Mutating a nanobody against bacterial ribosomal protein bL17

The starting design was a nanobody set against a group of strands and the neighbouring helices of bL17, a protein of the bacterial large ribosomal subunit. All structures and binding outcomes here came from computation, and none was measured. Residues are numbered sequentially along each chain, not by an antibody scheme.

Target: MRHKKDIKKLGRNKGHRKALMRNLAISLFTHEKIITTEAKAKQLRRVVERLITLGKKGDLSSIRRINSFLNNRDITRKVREIAERYNDREGGYTRIIKIGQRRGDGAKSVIITLI

Starting nanobody: QVQLQESGGGLEQPGGSLRLSCATSGVFSRIIQLGWYRQAPGKQRELVATFIGVSIIDYADFVEGRFTISRDNAKNTVYLQMNGLRPEDTAVYYCHAFLRPRGSSSTELYWGQGTQVTVSS

Structure prediction before any mutation:
Amino acid sequence: MRHKKDIKKLGRNKGHRKALMRNLAISLFTHEKIITTEAKAKQLRRVVERLITLGKKGDLSSIRRINSFLNNRDITRKVREIAERYNDREGGYTRIIKIGQRRGDGAKSVIITLI
Amino acid sequence: QVQLQESGGGLEQPGGSLRLSCATSGVFSRIIQLGWYRQAPGKQRELVATFIGVSIIDYADFVEGRFTISRDNAKNTVYLQMNGLRPEDTAVYYCHAFLRPRGSSSTELYWGQGTQVTVSS
Repeated sequence: MRHKKDIKKLGRNKGHRKALMRNLAISLFTHEKIITTEAKAKQLRRVVERLITLGKKGDLSSIRRINSFLNNRDITRKVREIAERYNDREGGYTRIIKIGQRRGDGAKSVIITLI
Repeated sequence: QVQLQESGGGLEQPGGSLRLSCATSGVFSRIIQLGWYRQAPGKQRELVATFIGVSIIDYADFVEGRFTISRDNAKNTVYLQMNGLRPEDTAVYYCHAFLRPRGSSSTELYWGQGTQVTVSS
């Protein structure tokens, strides 16, 4: 039987990356601090800060948008709870901390954390 | 004290297979990440695969479906099944854990001593 991954086109790589961002966002909201590559962390920061902004609004439309992305009712409720932490803040809900390495080849690892 | 103990490294031919194990022990309240990094001579340590929480997995792109990470939660043990080995997979493979030790408010990064994987024809 042919391996399904061998048939995928480059367009499906974008869908796979969206699923990865969903999973990383769920992880960050669950654990508040995770390690990943710098490239993934930068993309994740944009996603997570958008979701927190929606959680700060807190209206039904905004909550539906969060759940449309996360497809996870428990984490959607947690995003809303976490967003209350940032009522007095506009943006800057995450921090990226490089893990003690010099510049070089390969993917750099960082900690991304909620503030 | 948190400890990571790796096993399963060795010498293999291209196309061959190895299975790495890493057992965690010590006093901690929860594990956030548990997985594998590697370091080839003259290169920086790089992610291979890690669990985030219970079931989310982050694989490095170079894995290309050849390696599979798995775990036994009852034993706090993580495994790396390595198939389709290539000479460029030659490296020291390190277990890593990102966890909060009991009595600490901080999440901390821990490393094992490493296990050598050598792939040569």

The binder's Q33 (CDR1) and F98 and L109 (CDR3) gathered around the target's hydrophobic I35. Q33 also touched target I34 and hydrogen-bonded to the I35 backbone, while F98 reached target K33, I34 and I111. Binder I32, I52 and I56 rested on the target's helical H31, S27 and N23, respectively. In CDR2, D58 hydrogen-bonded to target T36 and formed a salt bridge with K40, and framework Y37 hydrogen-bonded to target S109. Every mutation below was in the binder, and each mutant was built from and compared with the working design, the best so far.

The first mutant combined Q33N, I56T, I57E and F98L, and predicted affinity increased. The shorter N33 kept the hydrogen bond to the target's I35 backbone but left I34, which binder I32 now reached. L98 no longer touched target I111, and T56 and E57 only grazed the helix bearing target L20. Binder R30 and L47 gained packing on target H31 and S109, respectively. No single mutation could be credited, and all four entered the working design.

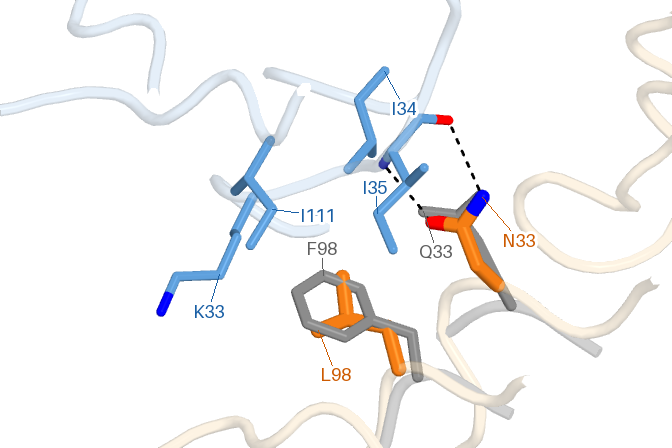
F98L and Q33N beside target K33, I34, I35 and I111, with old side chains gray, new ones orange and target residues blue. Here and below, any dashes link polar atoms that lie close in one sampled model; the text goes by what most predictions agree on, which may be fewer bonds.

I52M with D58S, both in CDR2, brought a large predicted loss. I52 had lain against target I34, and D58 had engaged target T36 and K40; the mutant could not be placed reliably. Serine is short and uncharged, so losing the salt bridge was a plausible cause, though the flexible methionine may have contributed.

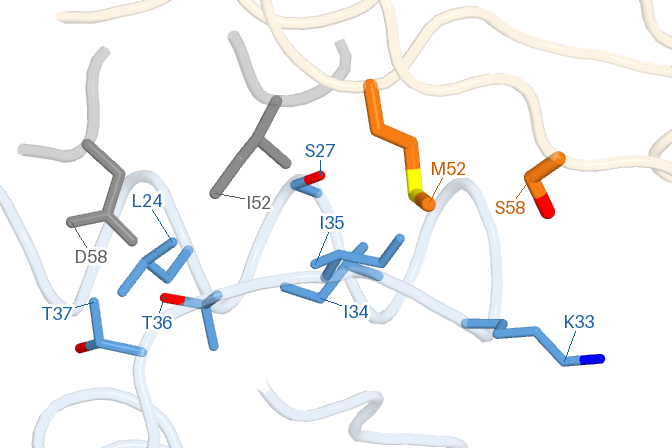
I52M and D58S near target L24, S27 and K33 through T37.

With R30T and I52L, predicted affinity decreased. L52 still met target I34, but T30 scarcely reached the target H31 that arginine had lain against, and binder L47 and L109 lost contacts. Leucine branches differently from isoleucine and may have fitted less well, but the two mutations could not be separated.

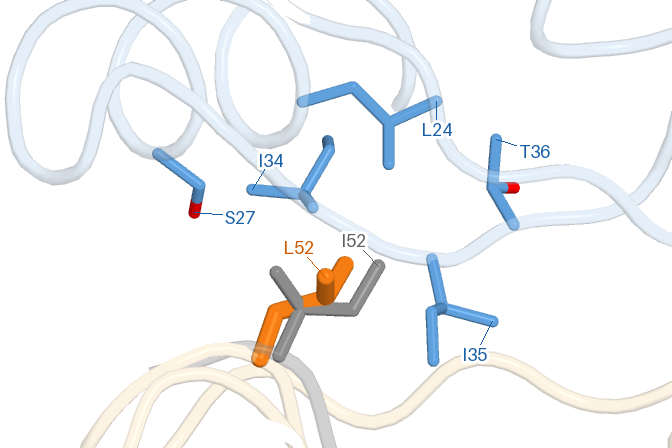
I52L among target L24, S27, I34, I35 and T36.

T50F and T56Q lowered predicted affinity sharply. These CDR2 threonines had only brushed the target, T50 at I35 and T56 along the L20 helix, and no dependable binding geometry emerged afterwards. Light contact need not mean spare room, and the phenyl ring in particular may have crowded the interface.

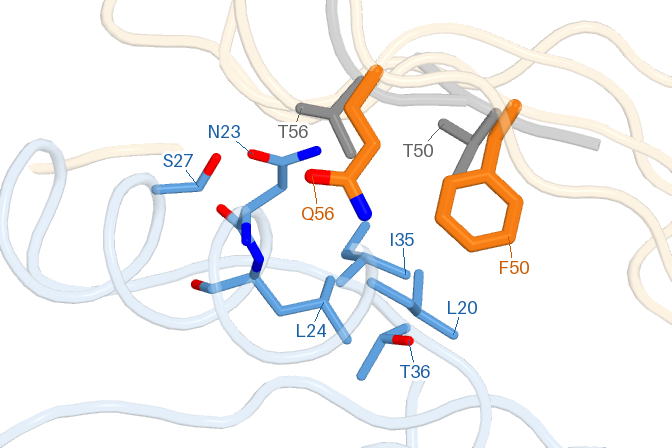
T50F and T56Q with target L20, N23, L24, S27, I35 and T36.

F28D and S29G, in CDR1, gave a predicted gain. Neither position held the target before or after, but in CDR3, R100 gained a hydrogen bond to the target's H31 backbone and T107 gained one to target K33. The effect was presumably indirect, perhaps through loop shape, since glycine permits unusual backbone angles. Both mutations were kept.

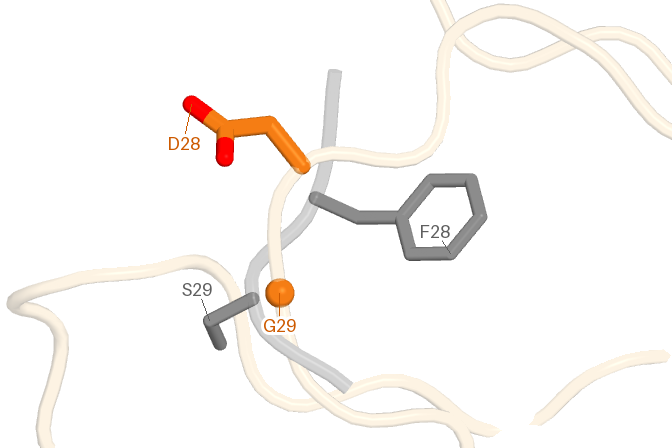
F28D and S29G, with no target residue close enough to be drawn.

Next came N33V and G53N, and predicted affinity fell steeply. N33 had hydrogen-bonded to the target's I35 backbone, which a valine side chain cannot do, and G53 had sat beside target H31, where a side chain might not fit. Either change could explain why the modelled complex became uncertain.

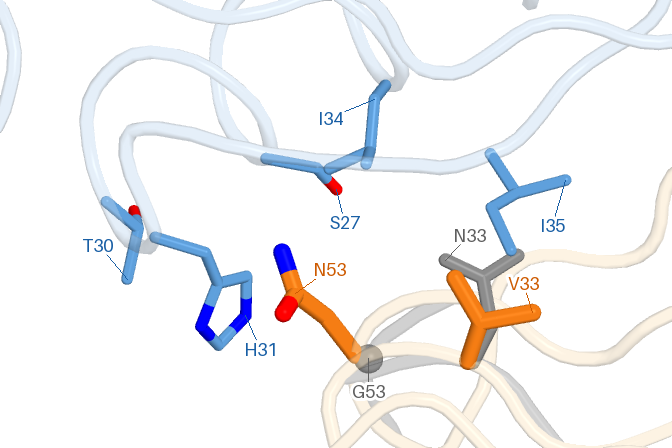
N33V and G53N, laid onto the earlier design's pose, near target S27, T30, H31, I34 and I35.

Predicted affinity increased with V54P in CDR2 and S106D in CDR3. Neither site made lasting contact in either form, and binder Q44 even lost a hydrogen bond to the target's Q101 backbone. Proline might have stiffened its loop, but the contacts did not explain the result. Both mutations joined the working design.

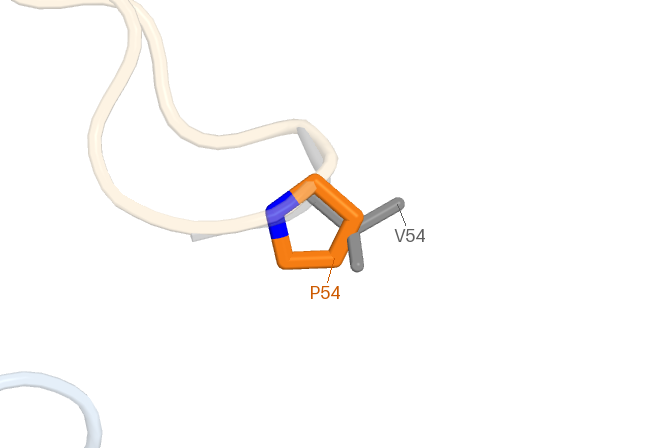
V54P, with no target residue near enough to be drawn.

The CDR3 pair H96N and T107G produced a predicted loss. Position 96 only skimmed target I35 with either residue, whereas glycine gave up the hydrogen bond and packing that T107 had made with target K33. A new salt bridge from binder D106 to that lysine apparently did not compensate.

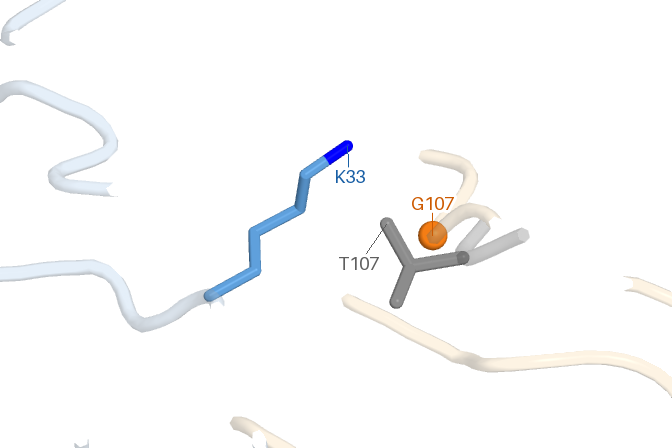
T107G beside target K33.

For R30S with N33Q, predicted affinity decreased. S30 let go of target H31. Q33 kept the bond to the target's I35 backbone and regained I34, but binder I32 lost its own contact with I34. The longer amide may have displaced its neighbour, although the serine could also have been responsible.

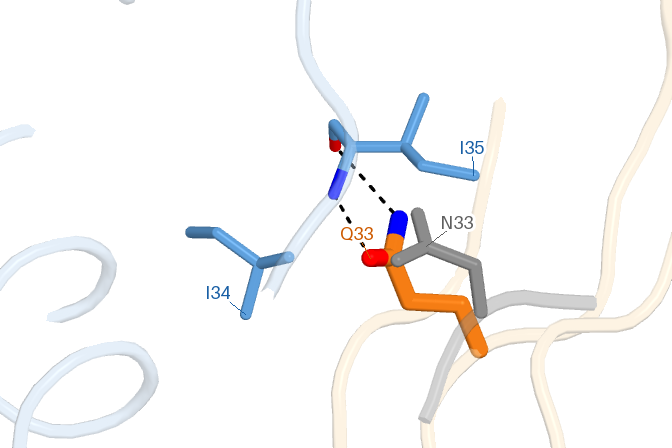
N33Q against target I34 and I35.

D58I, Y59T, L98F and T107D together caused a large predicted loss. I58 still touched target T36 and K40, but without the hydrogen bond or salt bridge. T59 preserved a backbone hydrogen bond to target K40, and F98 met target K33 and I35 but missed I34. D107 formed a salt bridge with target K33, while binder R100 lost its bond to H31. Putting a hydrocarbon where the acid at 58 had met polar partners was one likely cost.

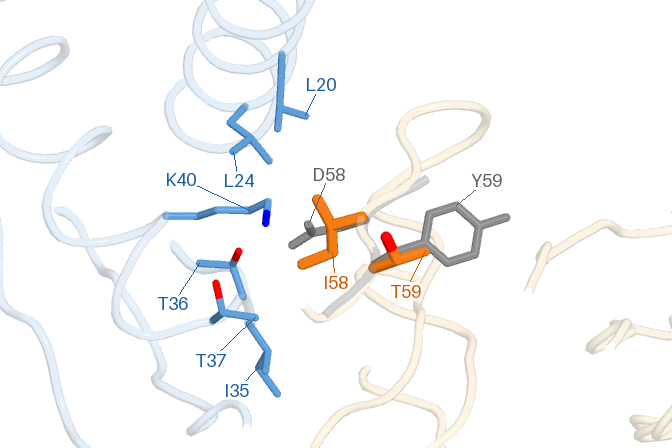
D58I and Y59T near target L20, L24, I35, T36, T37 and K40.

Predicted affinity dropped heavily with N33F and T107E. The old side chains had hydrogen-bonded to the target's I35 backbone and K33, respectively, and the mutant found no convincing placement. Glutamate could in principle pair with the lysine, but a bulky ring at binder position 33 could not supply the amide's bond.

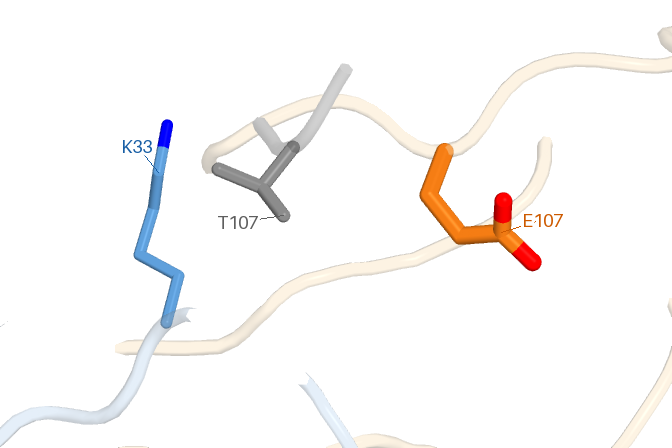
T107E, laid onto the earlier design's pose, next to target K33.

R30N, T56I, L98F and T107S left predicted affinity about the same. F98 extended to target I111 and I56 settled against target N23, while N30 withdrew from target H31 and S107 barely reached target K33. Added packing may have offset the lost contacts, or each change may have mattered little. The working design stayed as it was.

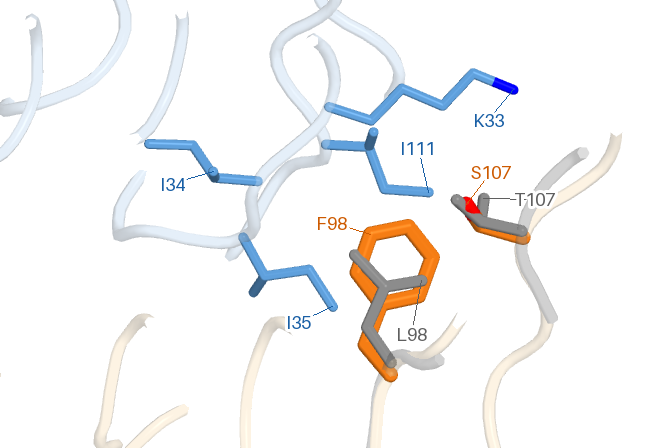
L98F and T107S with target K33, I34, I35 and I111.

G29S with L98F also made little difference to predicted affinity and was not kept. Position 29 remained away from the target, and F98 again added target I111 to the contacts leucine had made. The ring was accommodated, but an extra contact did not guarantee a predicted gain.

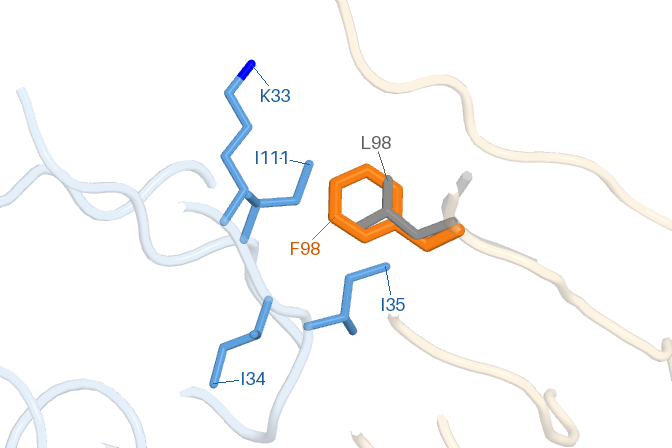
L98F against target K33, I34, I35 and I111.

L98R and T107I led to a large predicted loss. L98 had covered target K33, I34 and I35, and T107 had hydrogen-bonded to that lysine; the mutant's position on the target was unresolved. Arginine would put a positive charge beside a lysine and two isoleucines, probably a poor match, and isoleucine at 107 offered no hydroxyl.

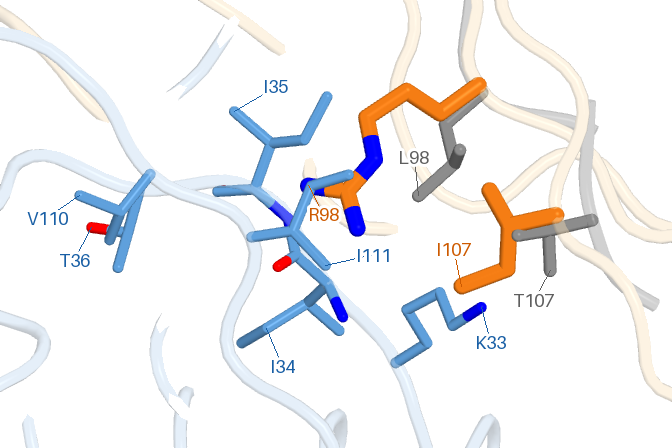
L98R and T107I, laid onto the earlier design's pose, near target K33 through T36, V110 and I111.

When I32P was paired with T107E, predicted affinity decreased greatly. I32 had spanned target H31 and I34, and no trustworthy complex was obtained. Proline could have bent CDR1 just before the hydrogen-bonding binder N33, but T107E had now appeared in two heavy predicted losses and was also suspect.

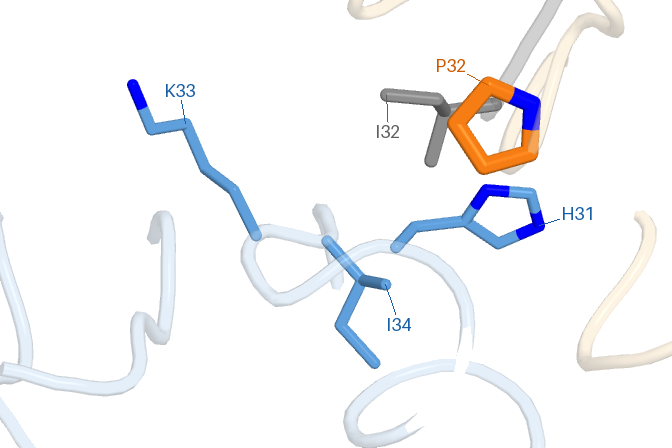
I32P near target H31, K33 and I34.

I32M and L98A resulted in a steep predicted loss. Both original side chains had rested on target I34, and the mutant could not be positioned with confidence. Alanine probably left the hydrophobic patch poorly covered, and methionine may not have reproduced isoleucine's compact, branched shape.

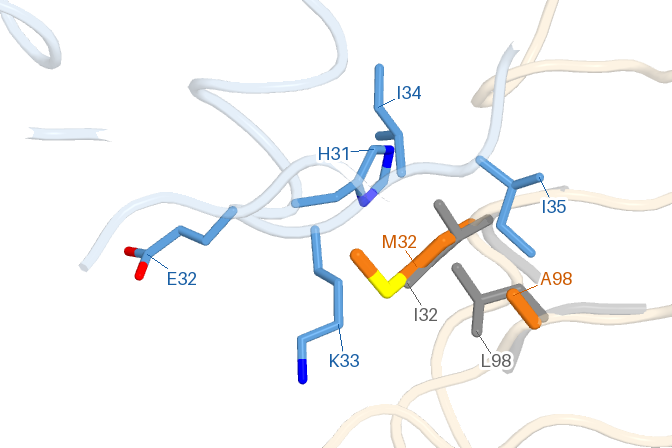
I32M and L98A beside target H31 through I35.

Y59D with R100L reduced predicted affinity severely. Y59 had bonded through its backbone to target K40, and R100 to the target's H31 backbone; the mutant had no reliable binding mode. Leucine lacks arginine's side-chain hydrogen-bond donors, which may have mattered, as may the loss of tyrosine's bulk.

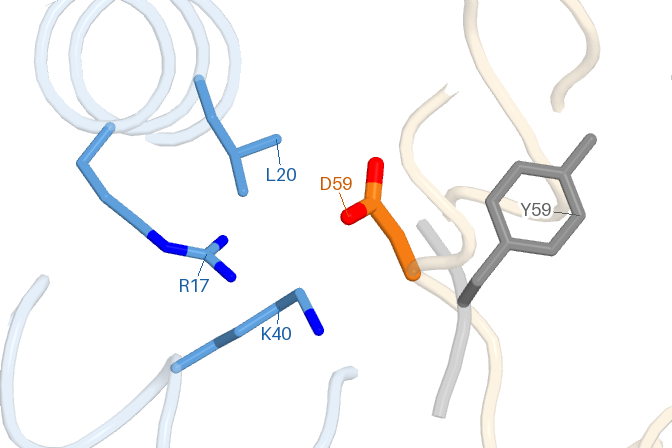
Y59D near target R17, L20 and K40.

Combining I32P, N33M, T50V and L98D gave a large predicted loss. The original residues had all met the target's I34 or I35, T50 only lightly, and the new arrangement was indeterminate. Removing the amide at 33 and putting an acid against isoleucines were both plausible costs, though neither was isolated.

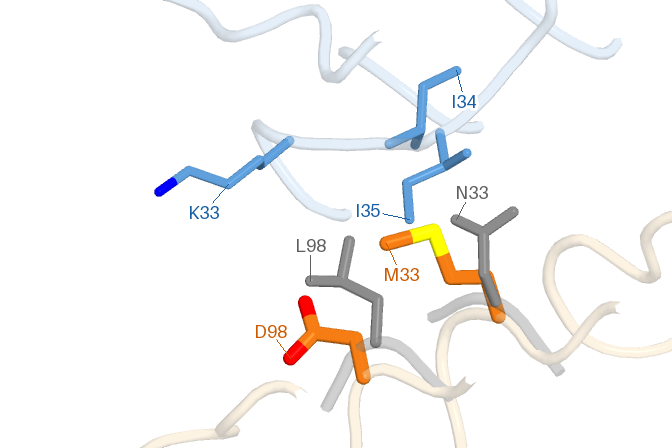
L98D and N33M, laid onto the earlier design's pose, beside target K33, I34 and I35.

With R30I and L98F, predicted affinity increased. F98 reached target I111 as well as K33, I34 and I35, while I30 only grazed target H31 and binder T107 lost its hydrogen bond to K33. L98F had brought no predicted gain with other partners, so I30 or the combination may have mattered, although the contacts did not show how. Both mutations were kept.

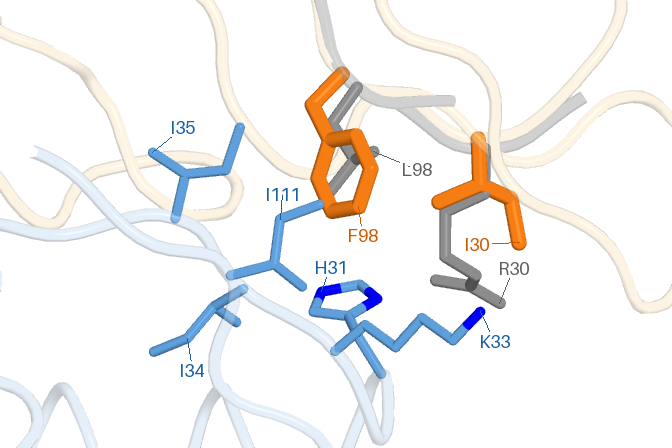
L98F and R30I with target H31, K33, I34, I35 and I111.

That mutant was the best overall, with a confidently modelled interface and a large predicted gain over the start. It carried F28D, S29G, R30I, Q33N, V54P, I56T, I57E and S106D, with position 98 restored to phenylalanine.

Final nanobody: QVQLQESGGGLEQPGGSLRLSCATSGVDGIIINLGWYRQAPGKQRELVATFIGPSTEDYADFVEGRFTISRDNAKNTVYLQMNGLRPEDTAVYYCHAFLRPRGSSDTELYWGQGTQVTVSS

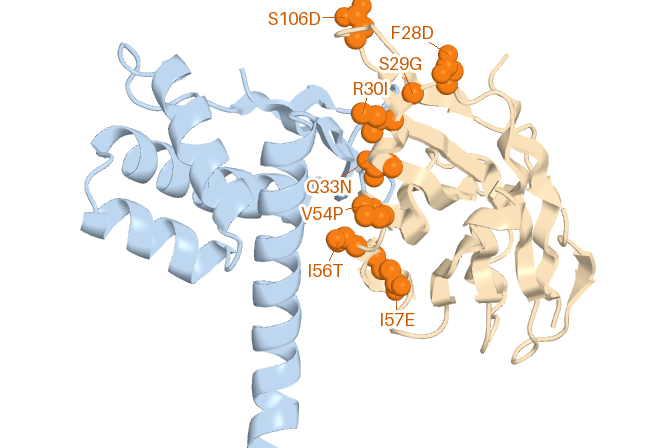
The whole final complex, with the target pale blue, the binder pale orange and side chains that differ from the start as orange spheres.

Because mutations always came in groups, the preferences at single positions remain inferences. The predictions favor hydrophobic cover for the target's I34 and I35: phenylalanine or leucine at binder position 98, and isoleucines at 32 and 52. They favor an amide at binder position 33, probably asparagine, to bond with the I35 backbone. Around that core, they favor aspartate at 58 for target T36 and K40, arginine at 100 for the target's H31 backbone, and a small hydroxyl-bearing residue at 107 beside target K33. The framework contributed too, with binder Y37 and L47 on target S109, Q44 on target R102, and E46 and F62 on target A107.

The changes to avoid are those that accompanied large predicted losses, notably a charged or tiny residue at binder position 98, a nonpolar one at 33, proline or methionine at 32, loss of the acid at 58 or the arginine at 100, an acid or isoleucine at 107, and added bulk at 50 or 53. Loop positions outside the contact surface deserve attention as well, since changes at 28 and 29, and at 54 and 106, brought predicted gains without steadily touching the target.